# Reshaping a nanobody against a phage head closure protein

Target, a phage head closure protein from Jeotgalibaca porci: MALKFKIPIRIEKINRRTEDWEPYIDQLRANINKKRTDNEYLDAGAVQTRRTLVFEVRYQPLLNEISHEAQLFRIMYDGGEYQIVDYDDFQERHKVVKLLGVHV

Starting nanobody: QVKLQQSGGGLVQPGGSLRLSCAASESLSNFLYLGWYRQAPGNQRELVATIQRSGTTYYADSVKGRFTISRDNAKNTVYLQMNNLEPGDTAVYYCNLFDDGDDMDFADYWGQGTQVTVSS

Co-folded model of the target and the binder:
């Protein structure tokens, strides 16, 4: 048994009428990796970074709503807000789901 | 094997109320979340409401303020109170219990469905 999903995160969904973020999944553990699209490039001697993380989570049916409307959801992690921009359930096996989050 | 028995549906006029019940054959505390989905003819099944083990609730925008999910752990029963019903609420409603299991061994249980029809 491998317990690689150790980091607590929460997922919130925007209420379109009130424009408030509301709890959606409050007990979720993830494995988190940096995306290589963190912008480190040489431009007039400046290094620019953008925080993009891959959140790997165990499948659950509530995640299916994100696959259809990812823009309505965000990940709350370590005091930060990450807009979900991609959803990947490899071959729809319903095992591990990868959520690509961009720091807001 | 978890058994789910639904009850409480029926025909109601617009503005009316119904309470759906979903009785489980084992403790509700065994499940990470409990939920209600619905499916109208020709449409995909849509999420209506959930209540998580923590007590946190979620409602779809179309039902906020009109529907309330609750549970009675002593009776192993999940409820959906539906008030101010509209014709657009007409659907088959399914209860769903989810156990996230240990390491990819999760289980997903569905009730048999109950018809709710809102018409004059």
């Amino acid at each position: 048994m491998a317990l690689k999903f150790k980091i607590p995160i929460r997922i919130e969904k925007i209420n379109r009428r009130t424009e408030d973020w509301e709890p959606y999944i409050d007990q979720l553990r993830a494995n988190i990796n940096k995306k290589r699209t963190d912008n480190e490039y040489l431009d007039a001697g400046a290094v620019q970074t953008r925080r993009t993380l891959v959140f790997e989570v165990r499948y659950q049916p509530l995640l299916n709503e994100i696959s259809h409307e990812a823009q309505l959801f965000r990940i709350m992690y370590d005091g930060g807000e990450y807009q979900i921009v991609d959803y990947d359930d490899f071959q729809e096996r319903h095992k591990v789901v990868k959520l690509l989050g961009v720091h807001v | 094997q978890v058994k789910l028995q639904q009850s409480g549906g029926g025909l109601v006029q617009p503005g009316g109320s119904l309470r759906l019940s979903c009785a489980a054959s084992e403790s509700l505390s065994n499940f990470l979340y409990l939920g209600w989905y619905r499916q109208a003819p020709g449409n995909q099944r849509e999420l209506v409401a959930t209540i998580q083990r923590s007590g946190t609730t979620y409602y779809a925008d179309s039902v906020k303020g009109r529907f309330t999910i609750s549970r009675d752990n002593a009776k192993n029963t999940v409820y959906l109170q539906m008030n101010n019903l509209e014709p657009g609420d007409t659907a088959v409603y399914y209860c769903n219990l989810f156990d996230d299991g240990d390491d990819m061994d999760f289980a997903d249980y569905w009730g048999q469905g109950t018809q709710v029809t809102v018409s004059s």

The site spans the target's Glu22–Leu28 stretch, Arg58–Glu65 and His94–Val96, along with Phe5, Lys13 and Asn15. Numbering is sequential along each chain, with no antibody scheme applied.

All structures and binding outcomes here are computer predictions, not measurements. Each trial mutates the running best, initially the starting nanobody, and only improvements are carried forward.

## Trial 1

Q: Should I expect Gln52Arg with Asp105Glu to boost binding?

A: No, expect a steep decline. In CDR2, Gln52 hydrogen-bonds to the backbone of target Tyr24 and Asp26, while Asp105 in CDR3 only grazes target Arg58. The variant has no reliable modelled placement. Arginine may be too long for those backbone bonds, but this trial cannot separate the mutations.

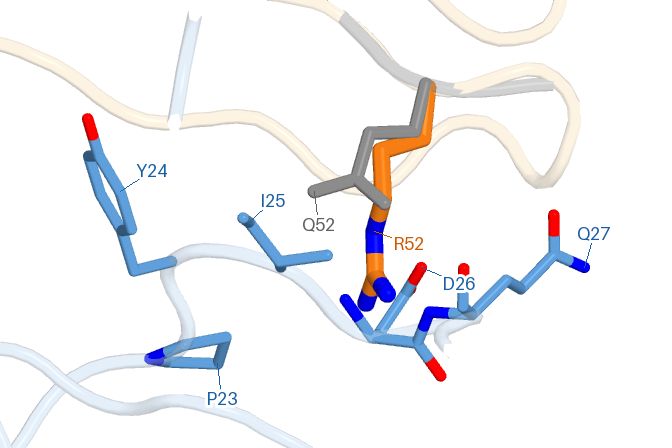
Gln52Arg overlaid on the earlier pose near target Tyr24 and Asp26, with the old side chain gray, the new one orange and target residues blue. In every panel, a dashed line is a polar contact in that particular model; the description keeps to bonds found in a majority of the models.

## Trial 2

Q: Is predicted binding gained or reduced with Asp100Tyr?

A: Gained, and this becomes the running best. In CDR3, Asp100 bonds to target Arg58 through its own backbone. Tyrosine packs against Arg58 and hydrogen-bonds to that residue's backbone and to target Gln60. Its ring plausibly suits arginine's long, flat side chain.

Nearby, binder Met104 and Asp105 also engage target Arg58, and Asp105 forms a salt bridge with target Lys95. These additions apparently outweigh some lost packing at binder Leu47 and Tyr58.

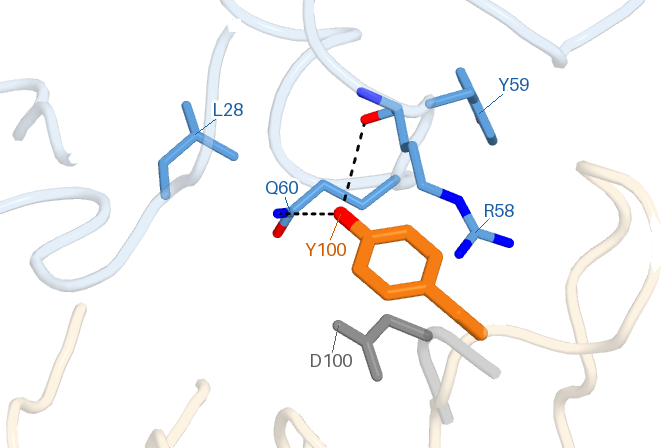
Asp100Tyr beside target Arg58, Tyr59 and Gln60.

## Trial 3

Q: Is Tyr58Asp with Gly101Glu likely to strengthen binding?

A: No, it probably weakens it greatly. The binder's Tyr58, in CDR2, hydrogen-bonds to target Lys13 and packs on target Tyr24. Gly101 in CDR3 bonds to target Arg58 through its backbone. Although both new acids replace residues facing positive charges, no dependable complex emerges. Losing the ring is one possible cause.

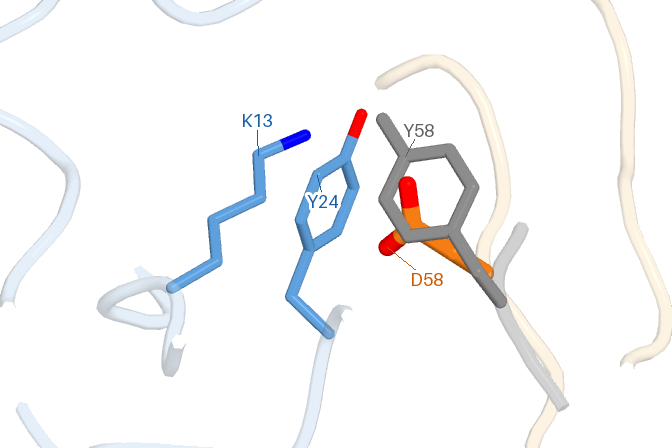
Tyr58Asp beside target Lys13 and Tyr24.

## Trial 4

Q: Would Tyr33His with Phe98Ile be considered an affinity-maturing change?

A: No, it sharply erodes predicted affinity. Tyr33 in CDR1 rests on target Pro61 and Leu62, and Phe98 in CDR3 on target Gln60 and Pro61. The variant's placement is uncertain. Histidine may be too polar for this greasy patch, or isoleucine may cover it poorly.

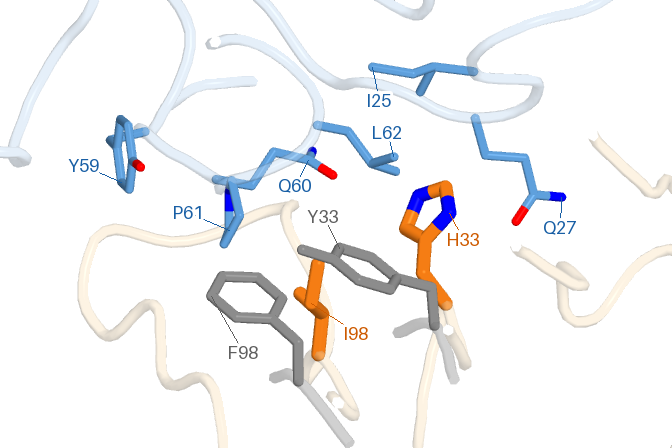
Tyr33His and Phe98Ile around target Gln60, Pro61 and Leu62.

## Trial 5

Q: Should I expect Gln52Arg alone to boost binding?

A: No, expect a large decline. Gln52's bonds to the backbone of target Tyr24 and Asp26 give way to a complex that cannot be modelled with confidence. Glutamine's amide can both donate and accept hydrogen bonds, whereas arginine's bulkier tip only donates, which may explain the mismatch. This mutation could account for trial 1, leaving Asp105Glu unjudged.

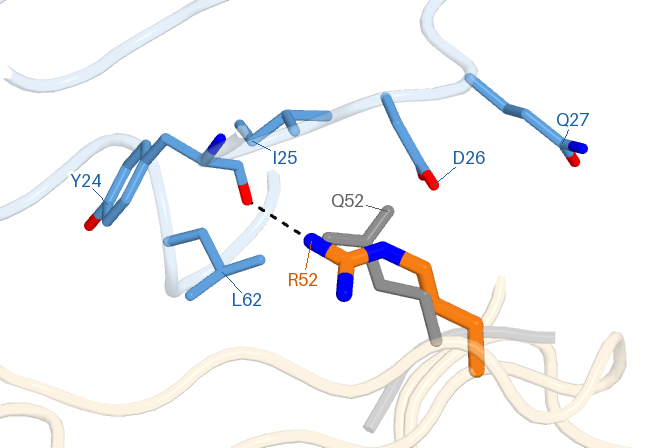
Gln52Arg near target Tyr24, Ile25 and Asp26.

## Trial 6

Q: Is predicted binding gained or reduced with Leu32Met and Asp103Arg?

A: Neither; it is about unchanged. Methionine at CDR1 position 32 brushes target Gln60, as leucine does. In CDR3, Asp103 skims target Met1 and Lys95, while arginine finds no lasting partner. Binder Tyr100 adds contact with target Tyr59, to no evident benefit. Both mutated positions appear peripheral.

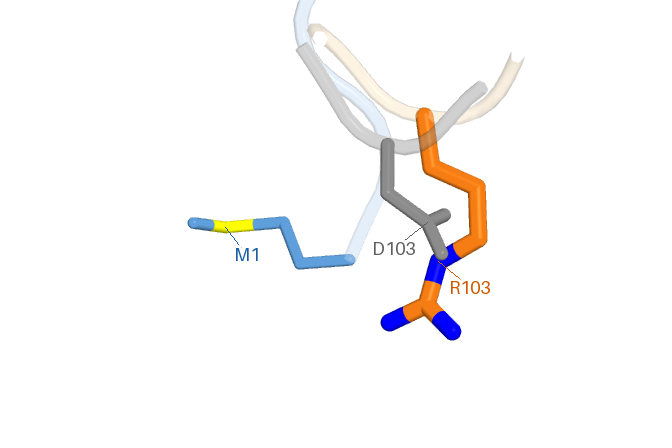
Asp103Arg near target Met1.

## Trial 7

Q: Is Asp103Pro likely to strengthen binding?

A: No, it probably weakens it. Proline trades aspartate's faint contacts for a backbone hydrogen bond to target Arg58. However, binder Gly101 loses its own bond to Arg58, and Met104 leaves target Lys95; extra CDR2 packing does not compensate. Since arginine is tolerated here, the likely problem is proline's rigid backbone reshaping CDR3.

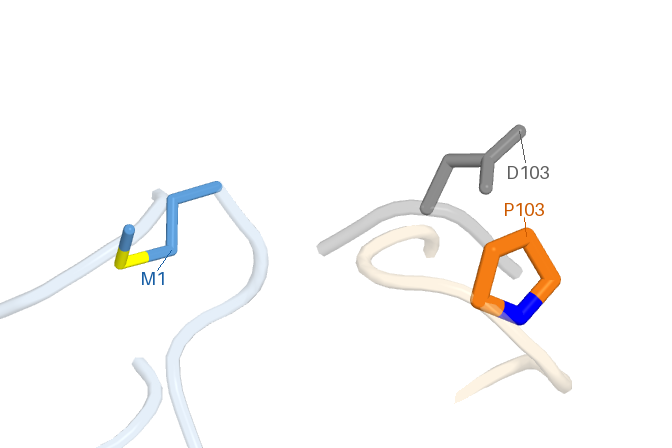
Asp103Pro near target Met1.

## Trial 8

Q: Would Phe106Tyr with Asp108Glu be considered an affinity-maturing change?

A: Yes, it matures predicted affinity, and both CDR3 mutations join the running best. Phe106 packs on target Tyr59, while tyrosine reaches target His94 as well. The longer Glu108 just reaches target Pro61, where aspartate has no stable contact. Binder Tyr58 also regains packing on target Lys13. Broader aromatic contact may help, but neither mutation is tested alone.

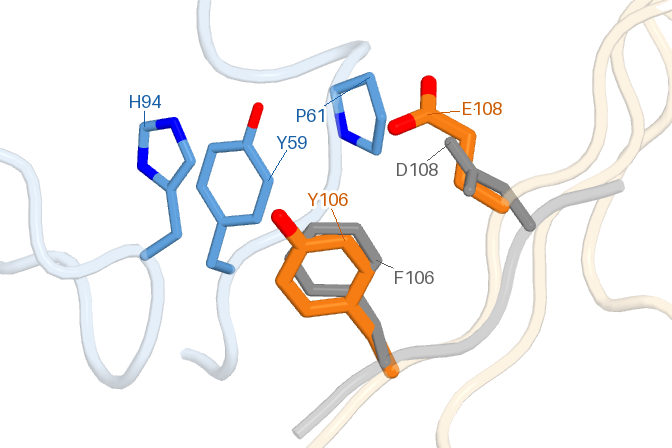
Phe106Tyr and Asp108Glu with target Tyr59, Pro61 and His94.

## Trial 9

Q: Should I expect Thr56Leu with Ala107Ser to boost binding?

A: No, expect essentially no change. In CDR2, leucine gives up threonine's hydrogen bond to target Asp26 but spreads across target Pro23 through Asp26. Binder Gln52 loses its bond to Asp26's backbone, so added packing may be offset by lost polar contacts. Neither residue at CDR3 position 107 holds onto the target.

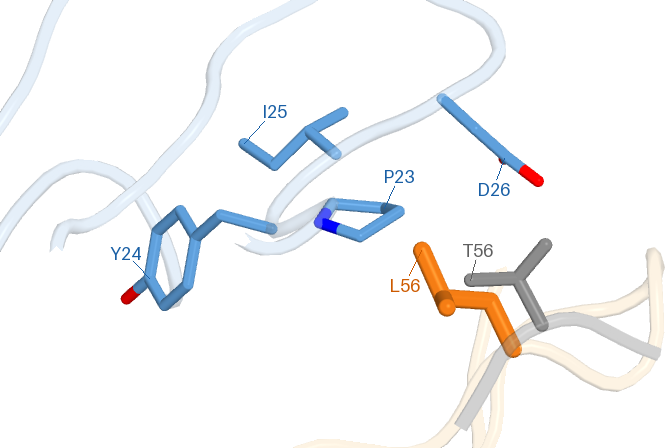
Thr56Leu along target Pro23 through Asp26.

## Trial 10

Q: Is predicted binding gained or reduced with Tyr106Lys?

A: Reduced. The binder's tyrosine packs on target Tyr59 and His94, but lysine reaches only Tyr59. A flexible, charged chain is probably a poor substitute for a ring against these aromatic neighbours.

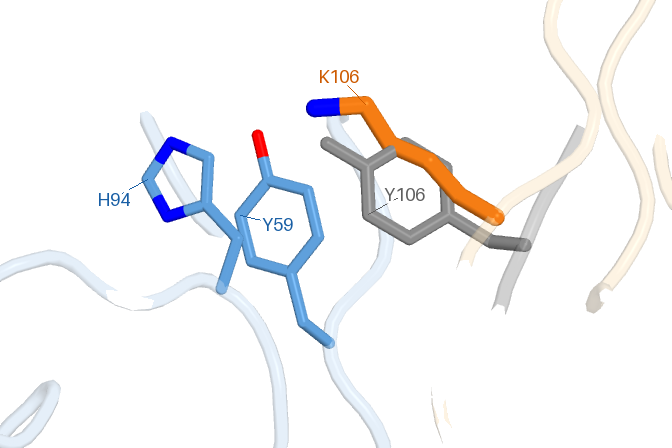
Tyr106Lys beside target Tyr59 and His94.

## Trial 11

Q: Is Tyr58Leu with Glu108Arg likely to strengthen binding?

A: No, it probably weakens it. Leucine at binder position 58 keeps target Tyr24 and picks up target Leu62, but loses both hydrogen bonding and packing with target Lys13. Arg108 remains marginal at target Pro61, and binder Tyr33 gains a bond to target Gln60. Losing Lys13 is a plausible cause, though the charge reversal may contribute.

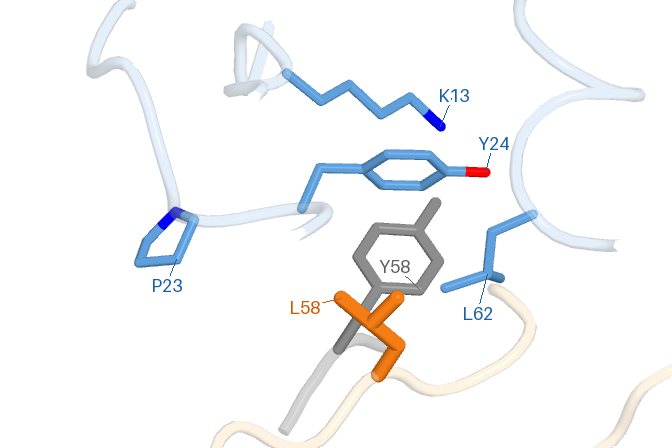
Tyr58Leu among target Lys13, Tyr24 and Leu62.

## Trial 12

Q: Would Thr50Glu be considered an affinity-maturing change?

A: No, predicted affinity erodes severely. Thr50 in CDR2 lies lightly against target Leu62, and glutamate leaves the nanobody without a trustworthy pose. A larger, charged group beside this hydrophobic residue may be crowded or cut off from water. Light contact evidently need not mean spare room.

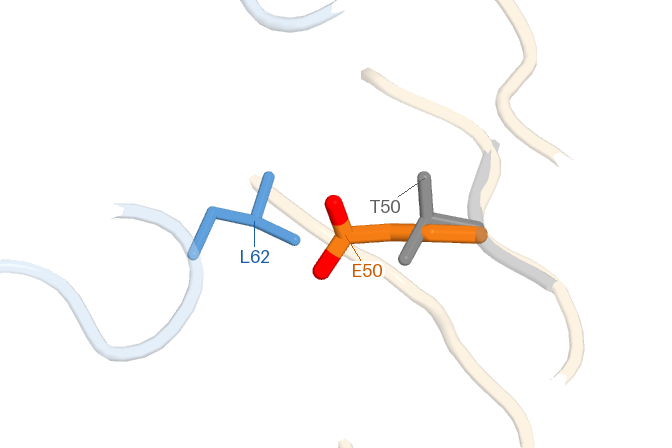
Thr50Glu overlaid on the earlier pose near target Leu62.

## Trial 13

Q: Should I expect Tyr100Trp with Tyr106Arg to boost binding?

A: No, expect a decline. Trp100 still packs on target Arg58 and adds target Leu28, but swaps tyrosine's bonds to Gln60 and the Arg58 backbone for one to target Tyr59's backbone. Arg106 keeps packing on target Tyr59 and His94 and bonds to His94's backbone.

These contacts do not readily explain the loss. Alongside trial 10, it hints that position 106 prefers a ring to a positive charge, although tryptophan could be responsible.

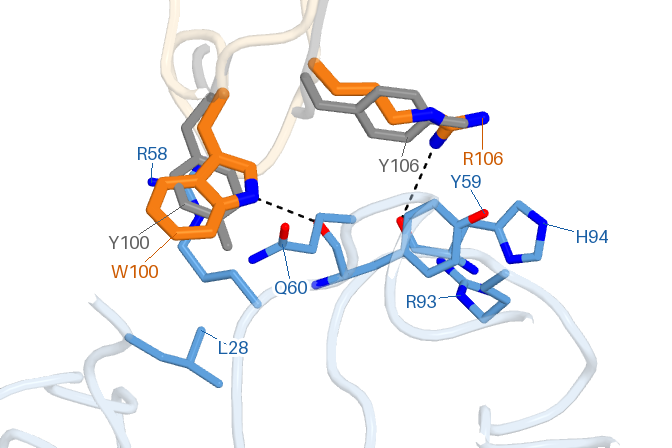
Tyr100Trp and Tyr106Arg among target Leu28, Arg58, Tyr59 and His94.

## Trial 14

Q: Is predicted binding gained or reduced with Gln52Ala and Tyr100Phe?

A: Greatly reduced. Alanine lacks the amide that holds the backbone of target Tyr24 and Asp26. Phenylalanine keeps a ring suited to target Arg58 but lacks tyrosine's hydrogen-bonding hydroxyl. No convincing complex results. Position 52 is already known to be sensitive in these models, but either loss could matter.

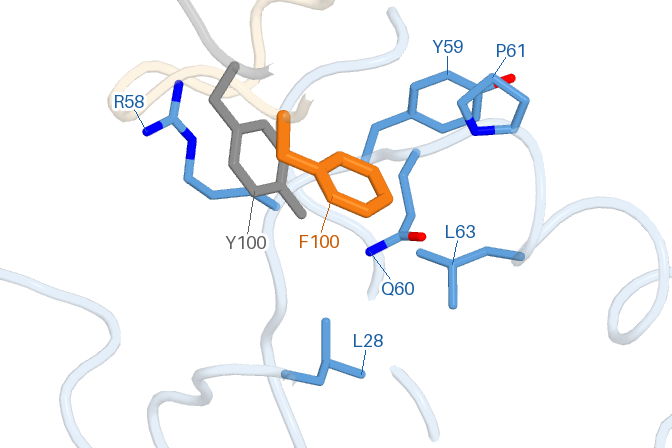
Tyr100Phe overlaid on the earlier pose near target Arg58 and Gln60.

## Trial 15

Q: Is Leu32Tyr with Gly101Trp likely to strengthen binding?

A: No, it is probably neutral. Tyr32 replaces a glancing contact with target Gln60 with a hydrogen bond to target Gln27's backbone. Trp101 keeps glycine's backbone bond to target Arg58, which needs no particular side chain. Binder Tyr100 and Met104 add contacts with target Tyr59 and Val96, respectively, without clear benefit.

Tolerance of such bulk at 101 casts suspicion on Tyr58Asp in trial 3, though glutamate's charge remains another possibility.

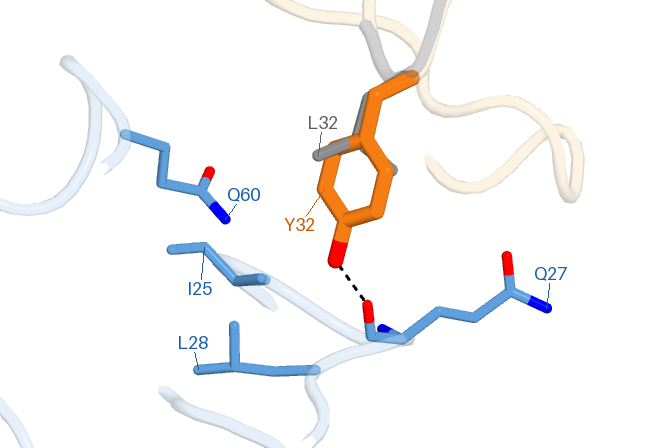
Leu32Tyr near target Gln27 and Gln60.

## Trial 16

Q: Would Tyr58Phe be considered an affinity-maturing change?

A: No, predicted affinity stays roughly flat. Phenylalanine loses the hydrogen bond to target Lys13 but still packs on Lys13 and target Tyr24. Together with the declines in variants carrying aspartate or leucine here, this suggests the ring matters more than the hydroxyl.

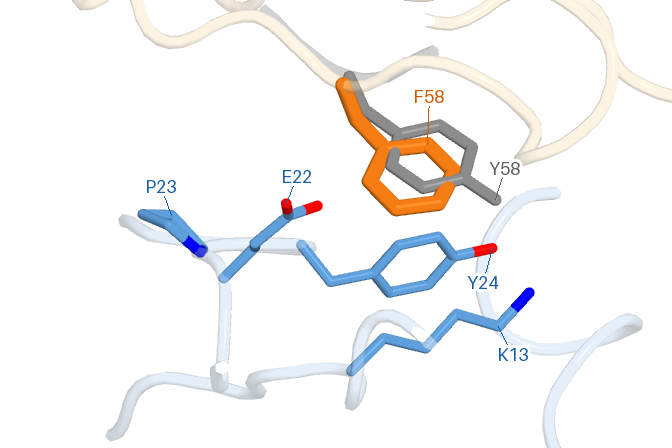
Tyr58Phe beside target Lys13 and Tyr24.

## Trial 17

Q: Should I expect Leu32Glu with Thr56Leu to boost binding?

A: Yes, a boost is likely, and both mutations enter the running best. Glu32 makes no sustained target contact, where leucine brushes target Gln60. Leu56 exchanges threonine's hydrogen bond to target Asp26 for packing that extends to target Pro23. Binder Glu108 settles on target Pro61, while Tyr100 loses its bond to target Arg58's backbone.

Unlike in trial 9, Gln52 keeps its backbone bonds, perhaps letting leucine's packing pay off. Glu32 may also help indirectly, so the credit is unresolved.

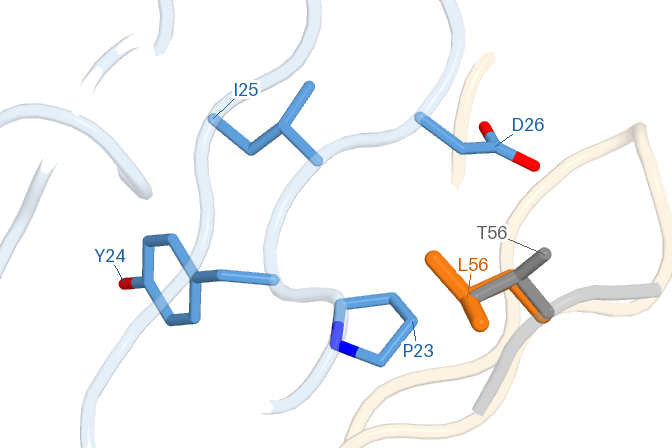
Thr56Leu along target Pro23 through Asp26.

## Trial 18

Q: Is predicted binding gained or reduced with Tyr33Val?

A: Gained, and valine is kept. Tyr33 packs on target Gln60 and Leu62 and bonds to Leu62's backbone; valine only packs on Leu62. Binder Gln52, Leu56 and Phe98 gain packing on target Leu62, Tyr24 and Tyr59, respectively, while binder Leu47, Tyr58 and Glu108 lose some.

A compact hydrophobic residue may let the neighbouring loops seat better. Trial 4's large loss therefore seems unlikely to reflect a need for tyrosine here.

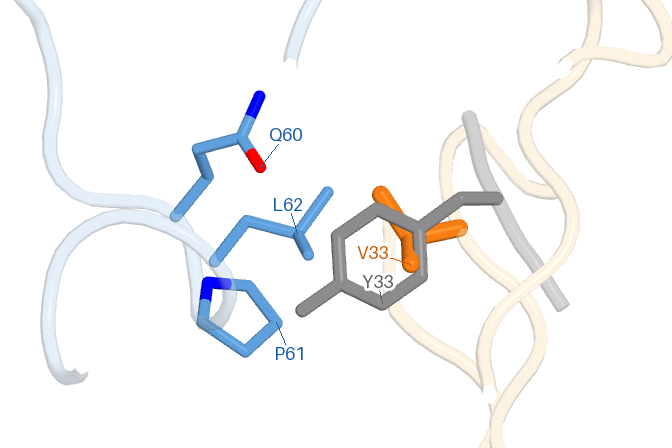
Tyr33Val beside target Gln60, Pro61 and Leu62.

## The resulting design

The best design overall comes from trial 18 and carries Leu32Glu, Tyr33Val, Thr56Leu, Asp100Tyr, Phe106Tyr and Asp108Glu. It is predicted to bind far better than the starting nanobody, with a confidently modelled interface.

Final nanobody: QVKLQQSGGGLVQPGGSLRLSCAASESLSNFEVLGWYRQAPGNQRELVATIQRSGLTYYADSVKGRFTISRDNAKNTVYLQMNNLEPGDTAVYYCNLFDYGDDMDYAEYWGQGTQVTVSS

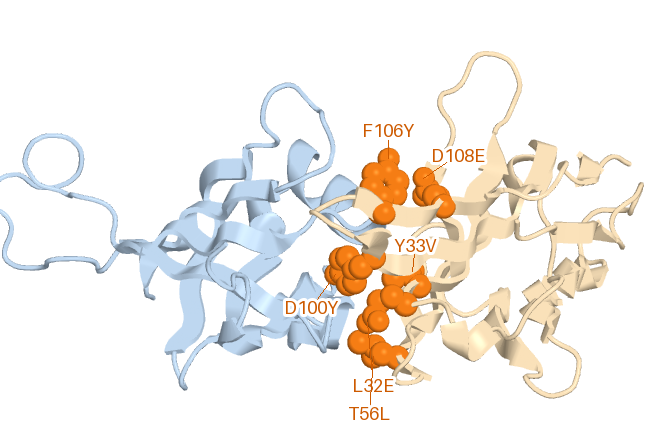
The whole final complex, with the target pale blue, the binder pale orange and side chains that differ from the start as orange spheres.

## What does this target want from a binder?

Along the target's Pro23–Asp26 stretch, the predictions favor glutamine at binder position 52 for backbone hydrogen bonds, accompanied by Ser54 bonding to Asp26 and Leu56 packing alongside. Binder position 58 appears to need an aromatic ring against target Lys13 and Tyr24. Framework Lys64 pairs with target Glu22, though it is never varied.

Around target Leu62, they favor compact, uncharged residues: Val33 and Thr50. In CDR3, they favor Tyr100 against target Arg58 and Gln60, and a ring at 106 against target Tyr59 and His94. Binder Phe98 covers target Tyr59–Pro61, while Met104 and Asp105 engage target Arg58 and Lys95.

The predictions argue against arginine at binder position 52, glutamate at 50, proline at 103 and lysine at 106. Less certainly, they disfavor removing the rings at 58 and 98 or replacing Tyr100. Positions 32, 101 and 107 look more permissive, but extra contacts alone do not guarantee better predicted binding.